# Side-chain changes in a minibinder against a DUF4440 domain

The target was a DUF4440 domain-containing protein from Betaproteobacteria.

Target sequence: MLESIEHQIDAVEEELRLAMLASDVESLDALISPSLIFTTHFGSSISKQDDLDIHRSGALKFQAIEPSERKVLILNGLGYVSVRMRLSGAFSGSPFQEDVRFSRVWQRSQRNSWQVVVGQATVVQPK

Starting binder: MMSFALPIMEYAVERAEDEEELRKIYEDIKKFLKKASPEVAEDIKEILKIAEEKIEKFKKKKKKQ

Nothing was measured in a laboratory: all structures were computed, and each effect was judged from the predicted interface.

## The N-terminus and neighbouring helices

Round 1 put glycine in place of the binder's Ser3, which lay against target Phe38 and Ile46, and leucine in place of Phe32, which met target Asp53, Ile54, Ser57 and Phe91. The modelled interaction got much stronger, and this became the working design. Gly3 only grazed the target, while Leu32 kept the hydrophobic partners and left the polar ones. Less bulk may have eased the fit, though neither change was tested alone.

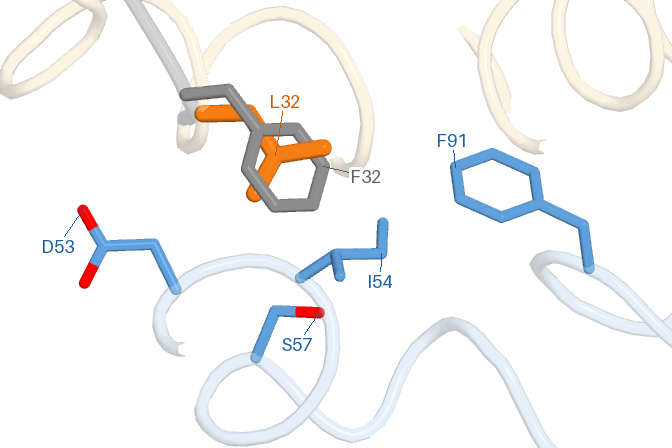
Leucine in place of Phe32 near target Asp53, Ile54, Ser57 and Phe91, with the old side chain gray, the new one orange and target residues blue. Here and below, any dashes link polar atoms that lie close in one sampled model; a bond that most other predictions lack is treated as absent in the text.

Round 2 introduced leucine in place of Met1, valine in place of Leu6 and glutamate in place of Ala36. Met1 had touched target Leu16, Ile32 and Asp51, Leu6 had touched Phe42, and Ala36 had skimmed Asp50. The set was expected to hurt badly and was dropped. Val6 kept its partner, but Leu1 sat loosely, and Glu36 brought negative charge near target Asp50 and Asp53, a plausible source of repulsion.

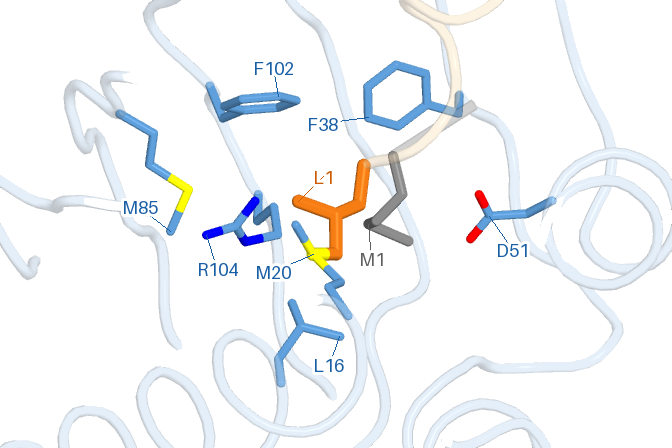
Leucine in place of Met1, with target Leu16, Met20, Phe38 and Asp51.

Round 3 tried phenylalanine in place of both Met2 and Ile25, and methionine in place of Ala5. Met2 had contacted target Ile46, Asp51 and Ile54, while Ile25 and Ala5 brushed Ser92 and Ile54, respectively. The modelled interaction became much weaker. All three larger side chains found contacts, but binder Phe4 lost target Met20 and Asp28 lost Ala59, so the bulk may have displaced neighbours.

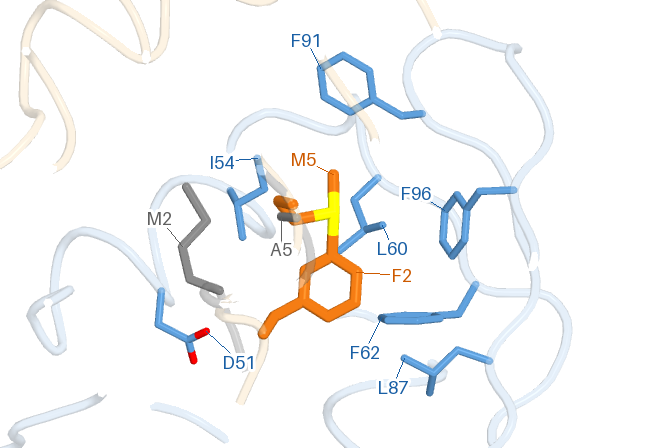
Phenylalanine in place of Met2 and methionine in place of Ala5, near target Asp51, Ile54 and Leu60.

## Around the target's aromatic residues

Round 4 tested serine in place of Ile29, which rested on target Phe91. This was expected to hurt. Ser29 hardly reached the ring, suggesting that a small polar group could not replace the hydrophobic cover.

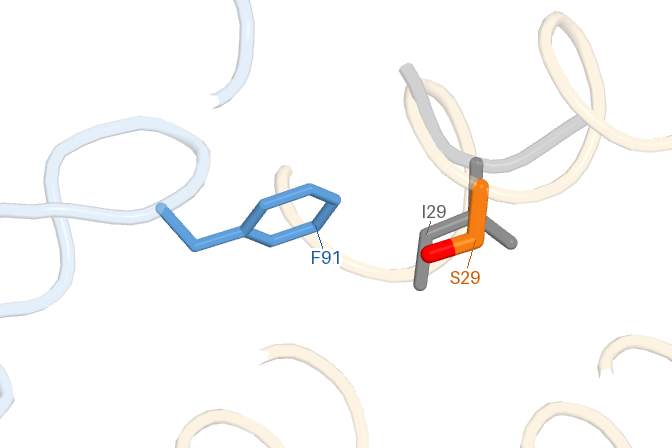
Serine in place of Ile29, beside target Phe91.

Round 5 put isoleucine in place of Pro7, a first-helix residue touching target His41 and Phe42. The modelled interaction got stronger, and the change was kept. Ile7 traded Phe42 for target Glu98 and Val123, and binder Glu10 gained a hydrogen bond to His41. Longer hydrophobic reach probably contributed, as might a backbone better able to hydrogen-bond within the helix.

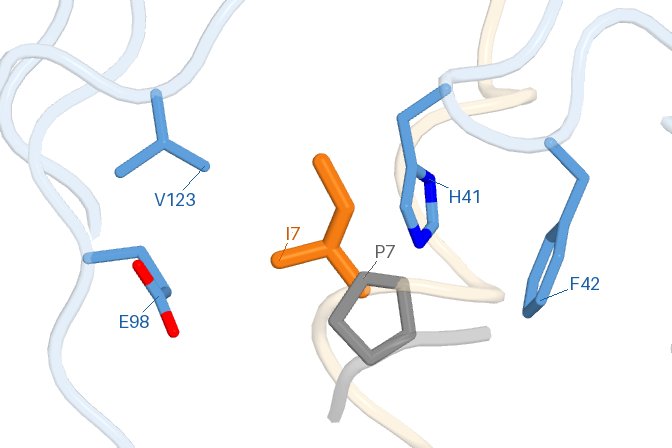
Isoleucine in place of Pro7, with target His41, Phe42, Glu98 and Val123.

Round 6 combined glutamine in place of Met1, then touching target Leu16, Met20 and Ile32, with leucine in place of Ile25, which lay on target Phe91. The pair weakened the modelled interaction, even though Gln1 hydrogen-bonded to target Asp51 and Leu25 added Ser94. Contacts lost from binder Ala12 to Phe91 and from Asp28 to Ala59 may have outweighed these gains.

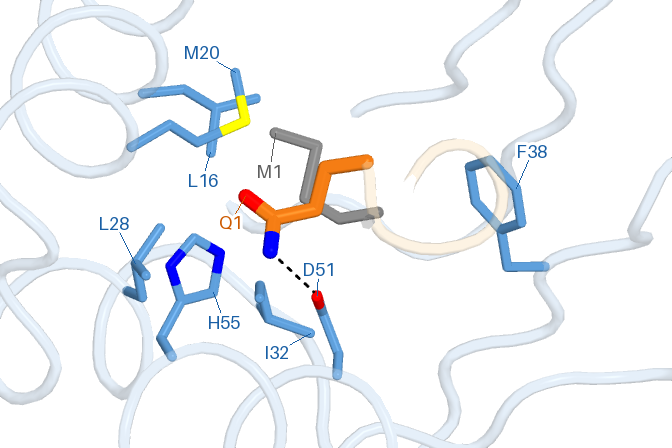
Glutamine in place of Met1, near target Leu16, Met20, Ile32 and Asp51.

Round 7 placed glutamine in place of Leu6, which met target Thr40 and Phe42, and alanine in place of Ile8, which met target Leu60, Phe91 and Phe96. Together they were expected to hurt greatly. Gln6 lost Thr40 and Ala8 lost Leu60, consistent with this face of the helix needing substantial nonpolar side chains.

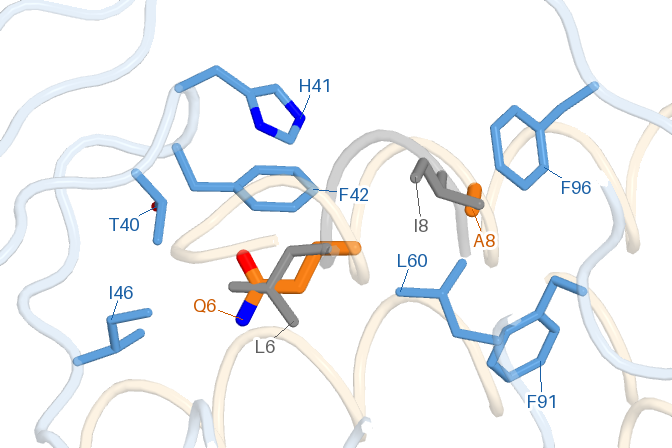
Alanine in place of Ile8 and glutamine in place of Leu6, with target Thr40, Phe42, Leu60, Phe91 and Phe96.

## The first helix and the target's strands

Round 8 introduced serine in place of Met1, still against target Leu16, Met20 and Ile32, and glycine in place of Phe4, which touched target Phe62, Leu87 and Phe102. The modelled interaction strengthened, and both changes entered the working design. The new residues made only faint contact, but binder Ile7 gained target Val100, Ile8 gained Phe62 and Tyr11 gained Glu98. Removing bulk may have let the helix settle against the strands.

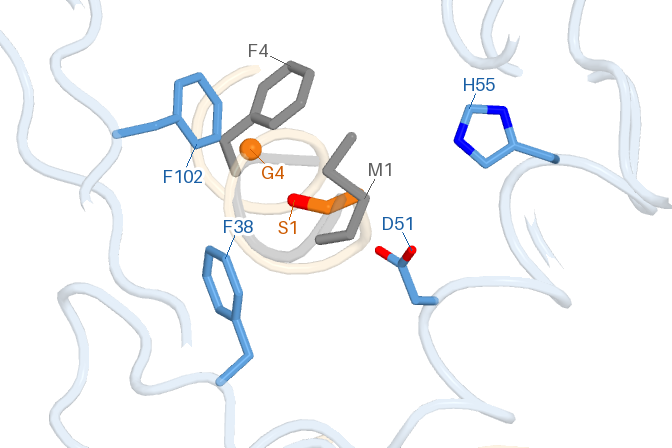
Serine in place of Met1 and glycine in place of Phe4, with the old binder laid onto the new pose near target Phe38, Asp51, His55 and Phe102.

Round 9 tried arginine in place of Gly4, which grazed target Phe102, and asparagine in place of Glu21, which hydrogen-bonded to target Ser94. The modelled interaction was essentially unchanged, and neither was adopted. Arg4 formed a salt bridge with target Glu98, but binder Ile7 lost Glu98, Val100 and Val123, and Asn21 had no lasting partner. Gains and losses apparently cancelled.

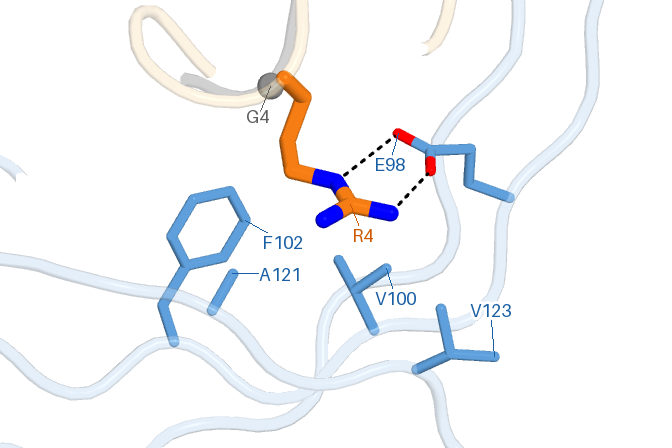
Arginine in place of Gly4, with target Glu98, Val100, Phe102 and Val123.

Round 10 isolated asparagine in place of Glu21, the partner of target Ser94. The modelled interaction got weaker. Asn21 held the hydrogen bond but fitted less closely against the serine, perhaps because it was shorter. This suggested that Arg4 had offset a cost in the previous round.

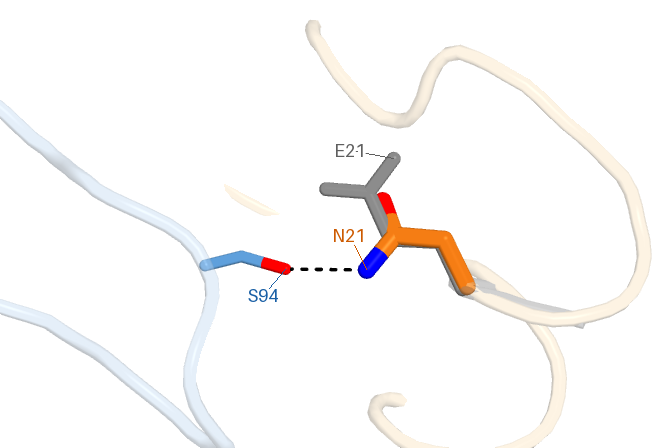
Asparagine in place of Glu21, beside target Ser94.

## The polar rim and its neighbours

Round 11 tested glutamate in place of Asp28, which touched target Ala59 and hydrogen-bonded to Ser92. The change was expected to hurt severely. Glu28 reached target Phe91 but lost the hydrogen bond. With charge unchanged, side-chain length was the likely cause.

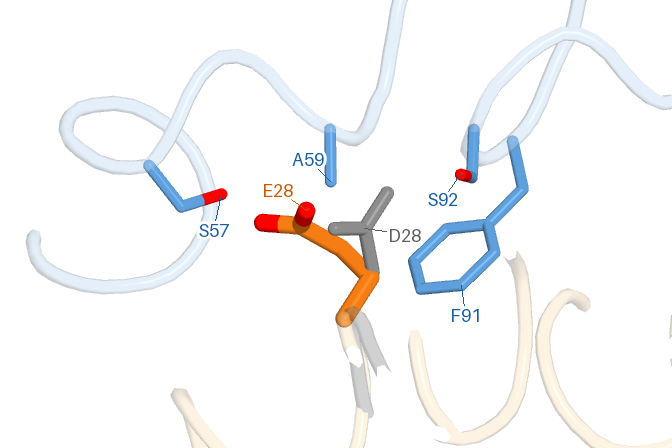
Glutamate in place of Asp28, with target Ser57, Ala59, Phe91 and Ser92.

Round 12 put leucine in place of Asp43, which lay against target Phe42 and hydrogen-bonded to Ser44. A much weaker modelled interaction followed. Leu43 touched both residues but could not form that bond, and binder Ile47 lost Phe42. The aspartate may have helped position the third helix.

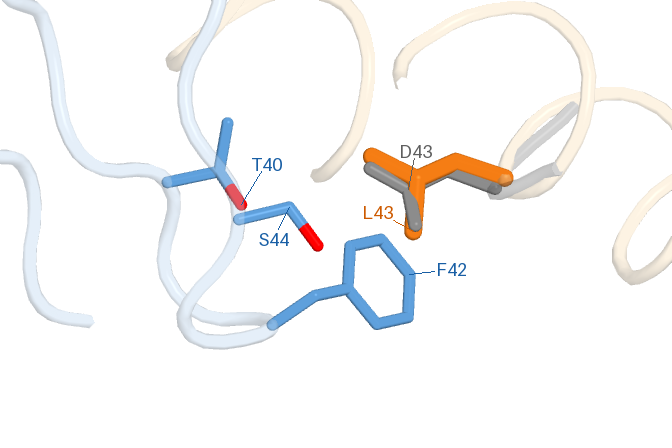
Leucine in place of Asp43, near target Thr40, Phe42 and Ser44.

Round 13 paired tyrosine in place of Glu39, which hydrogen-bonded to the backbone of target Ser45, with isoleucine in place of Val40, which touched target Ile46 and Asp50. These changes were expected to hurt. Tyr39 lacked the bond and Ile40 lost Asp50, so the larger residues probably fitted this strand edge less well.

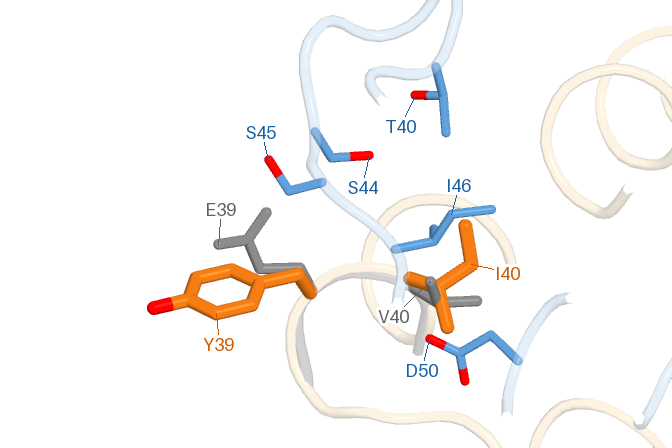
Isoleucine in place of Val40 and tyrosine in place of Glu39, with target Ser44, Ser45, Ile46 and Asp50.

Round 14 brought phenylalanine in place of Leu6, proline in place of Asp28 and leucine in place of Ile29. The old residues had met target Thr40 and Phe42, Ala59 and Ser92, and Phe91, respectively. The modelled interaction weakened. Phe6 reached target Ile46 and Ile54 as binder Met2 moved off them, Pro28 lost the Ser92 bond, and Leu29 scarcely met Phe91. Any of these could have contributed.

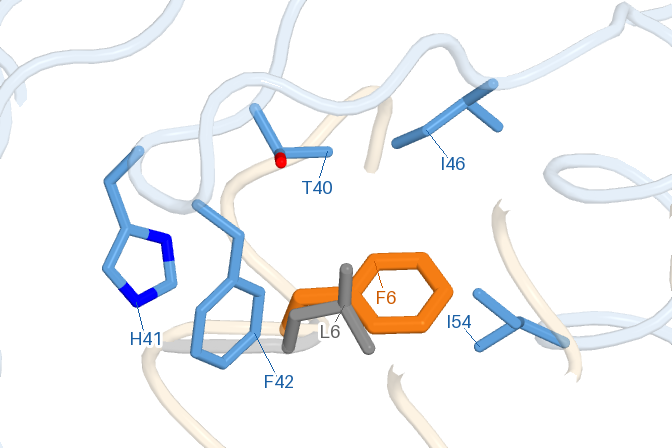
Phenylalanine in place of Leu6, with target Thr40, Phe42, Ile46 and Ile54.

## The Phe91 and Phe42 regions of the target

Round 15 introduced glycine in place of Ala5, which touched target Ile54, valine in place of Ala12, which touched target Phe91, and glutamate in place of Lys30, which had no consistent partner. The set was expected to help and was carried forward. Val12 added target Ser94, and binder Leu32 regained Phe91, while Gly5 only brushed Ile54 and Glu30 stayed clear. Fuller cover of Phe91 was a plausible reason, though no change was isolated.

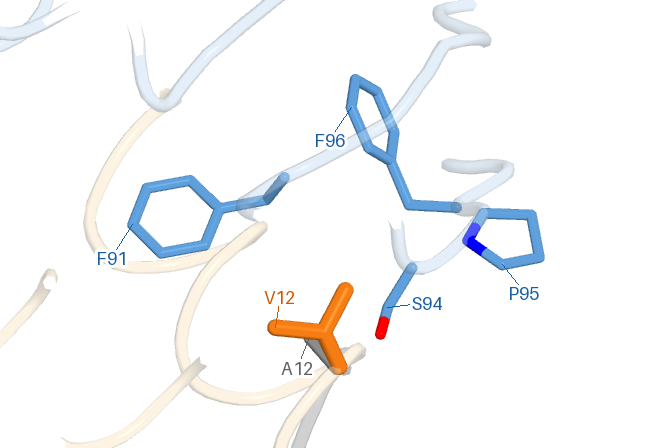
Valine in place of Ala12, with target Phe91, Ser94, Pro95 and Phe96.

Round 16 tried tryptophan in place of Glu10 and phenylalanine in place of both Asp28 and Asp43. These acids had hydrogen-bonded to target His41, Ser92 and Ser44, respectively. The modelled interaction got far weaker. The rings lay against target Phe42 or Phe91, but all those bonds vanished, and aromatic contact apparently could not compensate.

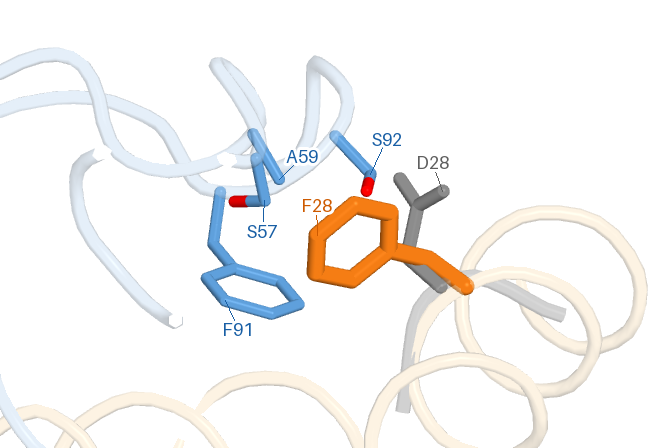
Phenylalanine in place of Asp28, with target Ser57, Ala59, Phe91 and Ser92.

Round 17 combined glutamate in place of Asp28 with tyrosine in place of Asp43, the hydrogen-bond partners of target Ser92 and Ser44. The pair was expected to hurt. Both serine bonds disappeared again, and binder Glu10 and Ile47 lost target Phe42. A new bond from Tyr43 to target His41 may have softened the loss.

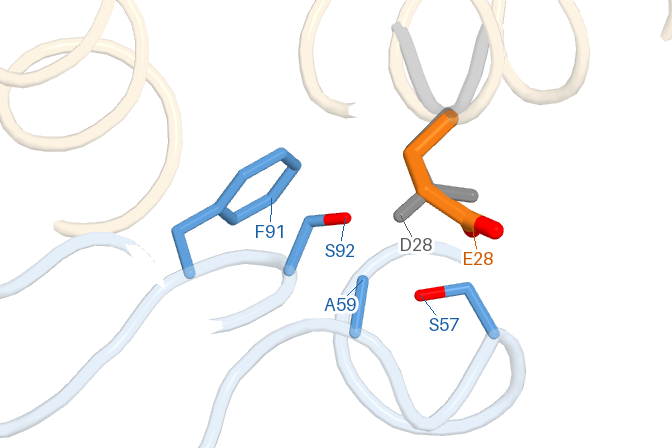
Glutamate in place of Asp28, near target Ala59, Phe91 and Ser92.

## What the target favors

The best design came from round 15, carrying Ser1, Gly3, Gly4, Gly5, Ile7, Val12, Glu30 and Leu32. Its modelled interaction was much stronger than that of the starting binder, and its interface was confidently predicted.

Final binder: SMGGGLIIMEYVVERAEDEEELRKIYEDIEKLLKKASPEVAEDIKEILKIAEEKIEKFKKKKKKQ

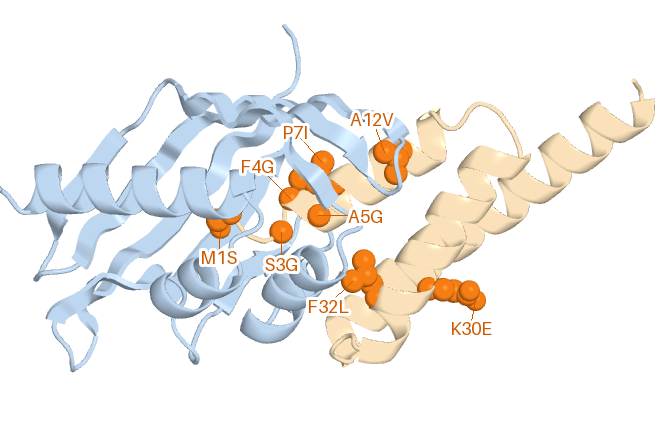
The final complex, with the target pale blue, the binder pale orange and side chains that differ from the start as orange spheres.

The predictions favored aliphatic binder side chains on the target's nonpolar surfaces: Leu6 on Phe42, Ile7 on Val100 and Val123, and Ile8, Val12, Ile25, Ile29 and Leu32 around Phe91. Small residues at binder positions 1 and 3 to 5 accompanied gains, though always in combination.

At the rim, the predictions favored short aspartates at binder positions 28 and 43, bonded to target Ser92 and Ser44, and glutamate at 21, facing Ser94. Less direct evidence supported keeping binder Glu10 and Glu39 for target His41 and Ser45. They argued against trading these hydrogen bonds for hydrophobic bulk or shrinking Ile29 to serine and, more tentatively, against crowding the binder's N-terminus or adding negative charge beside target Asp50 and Asp53.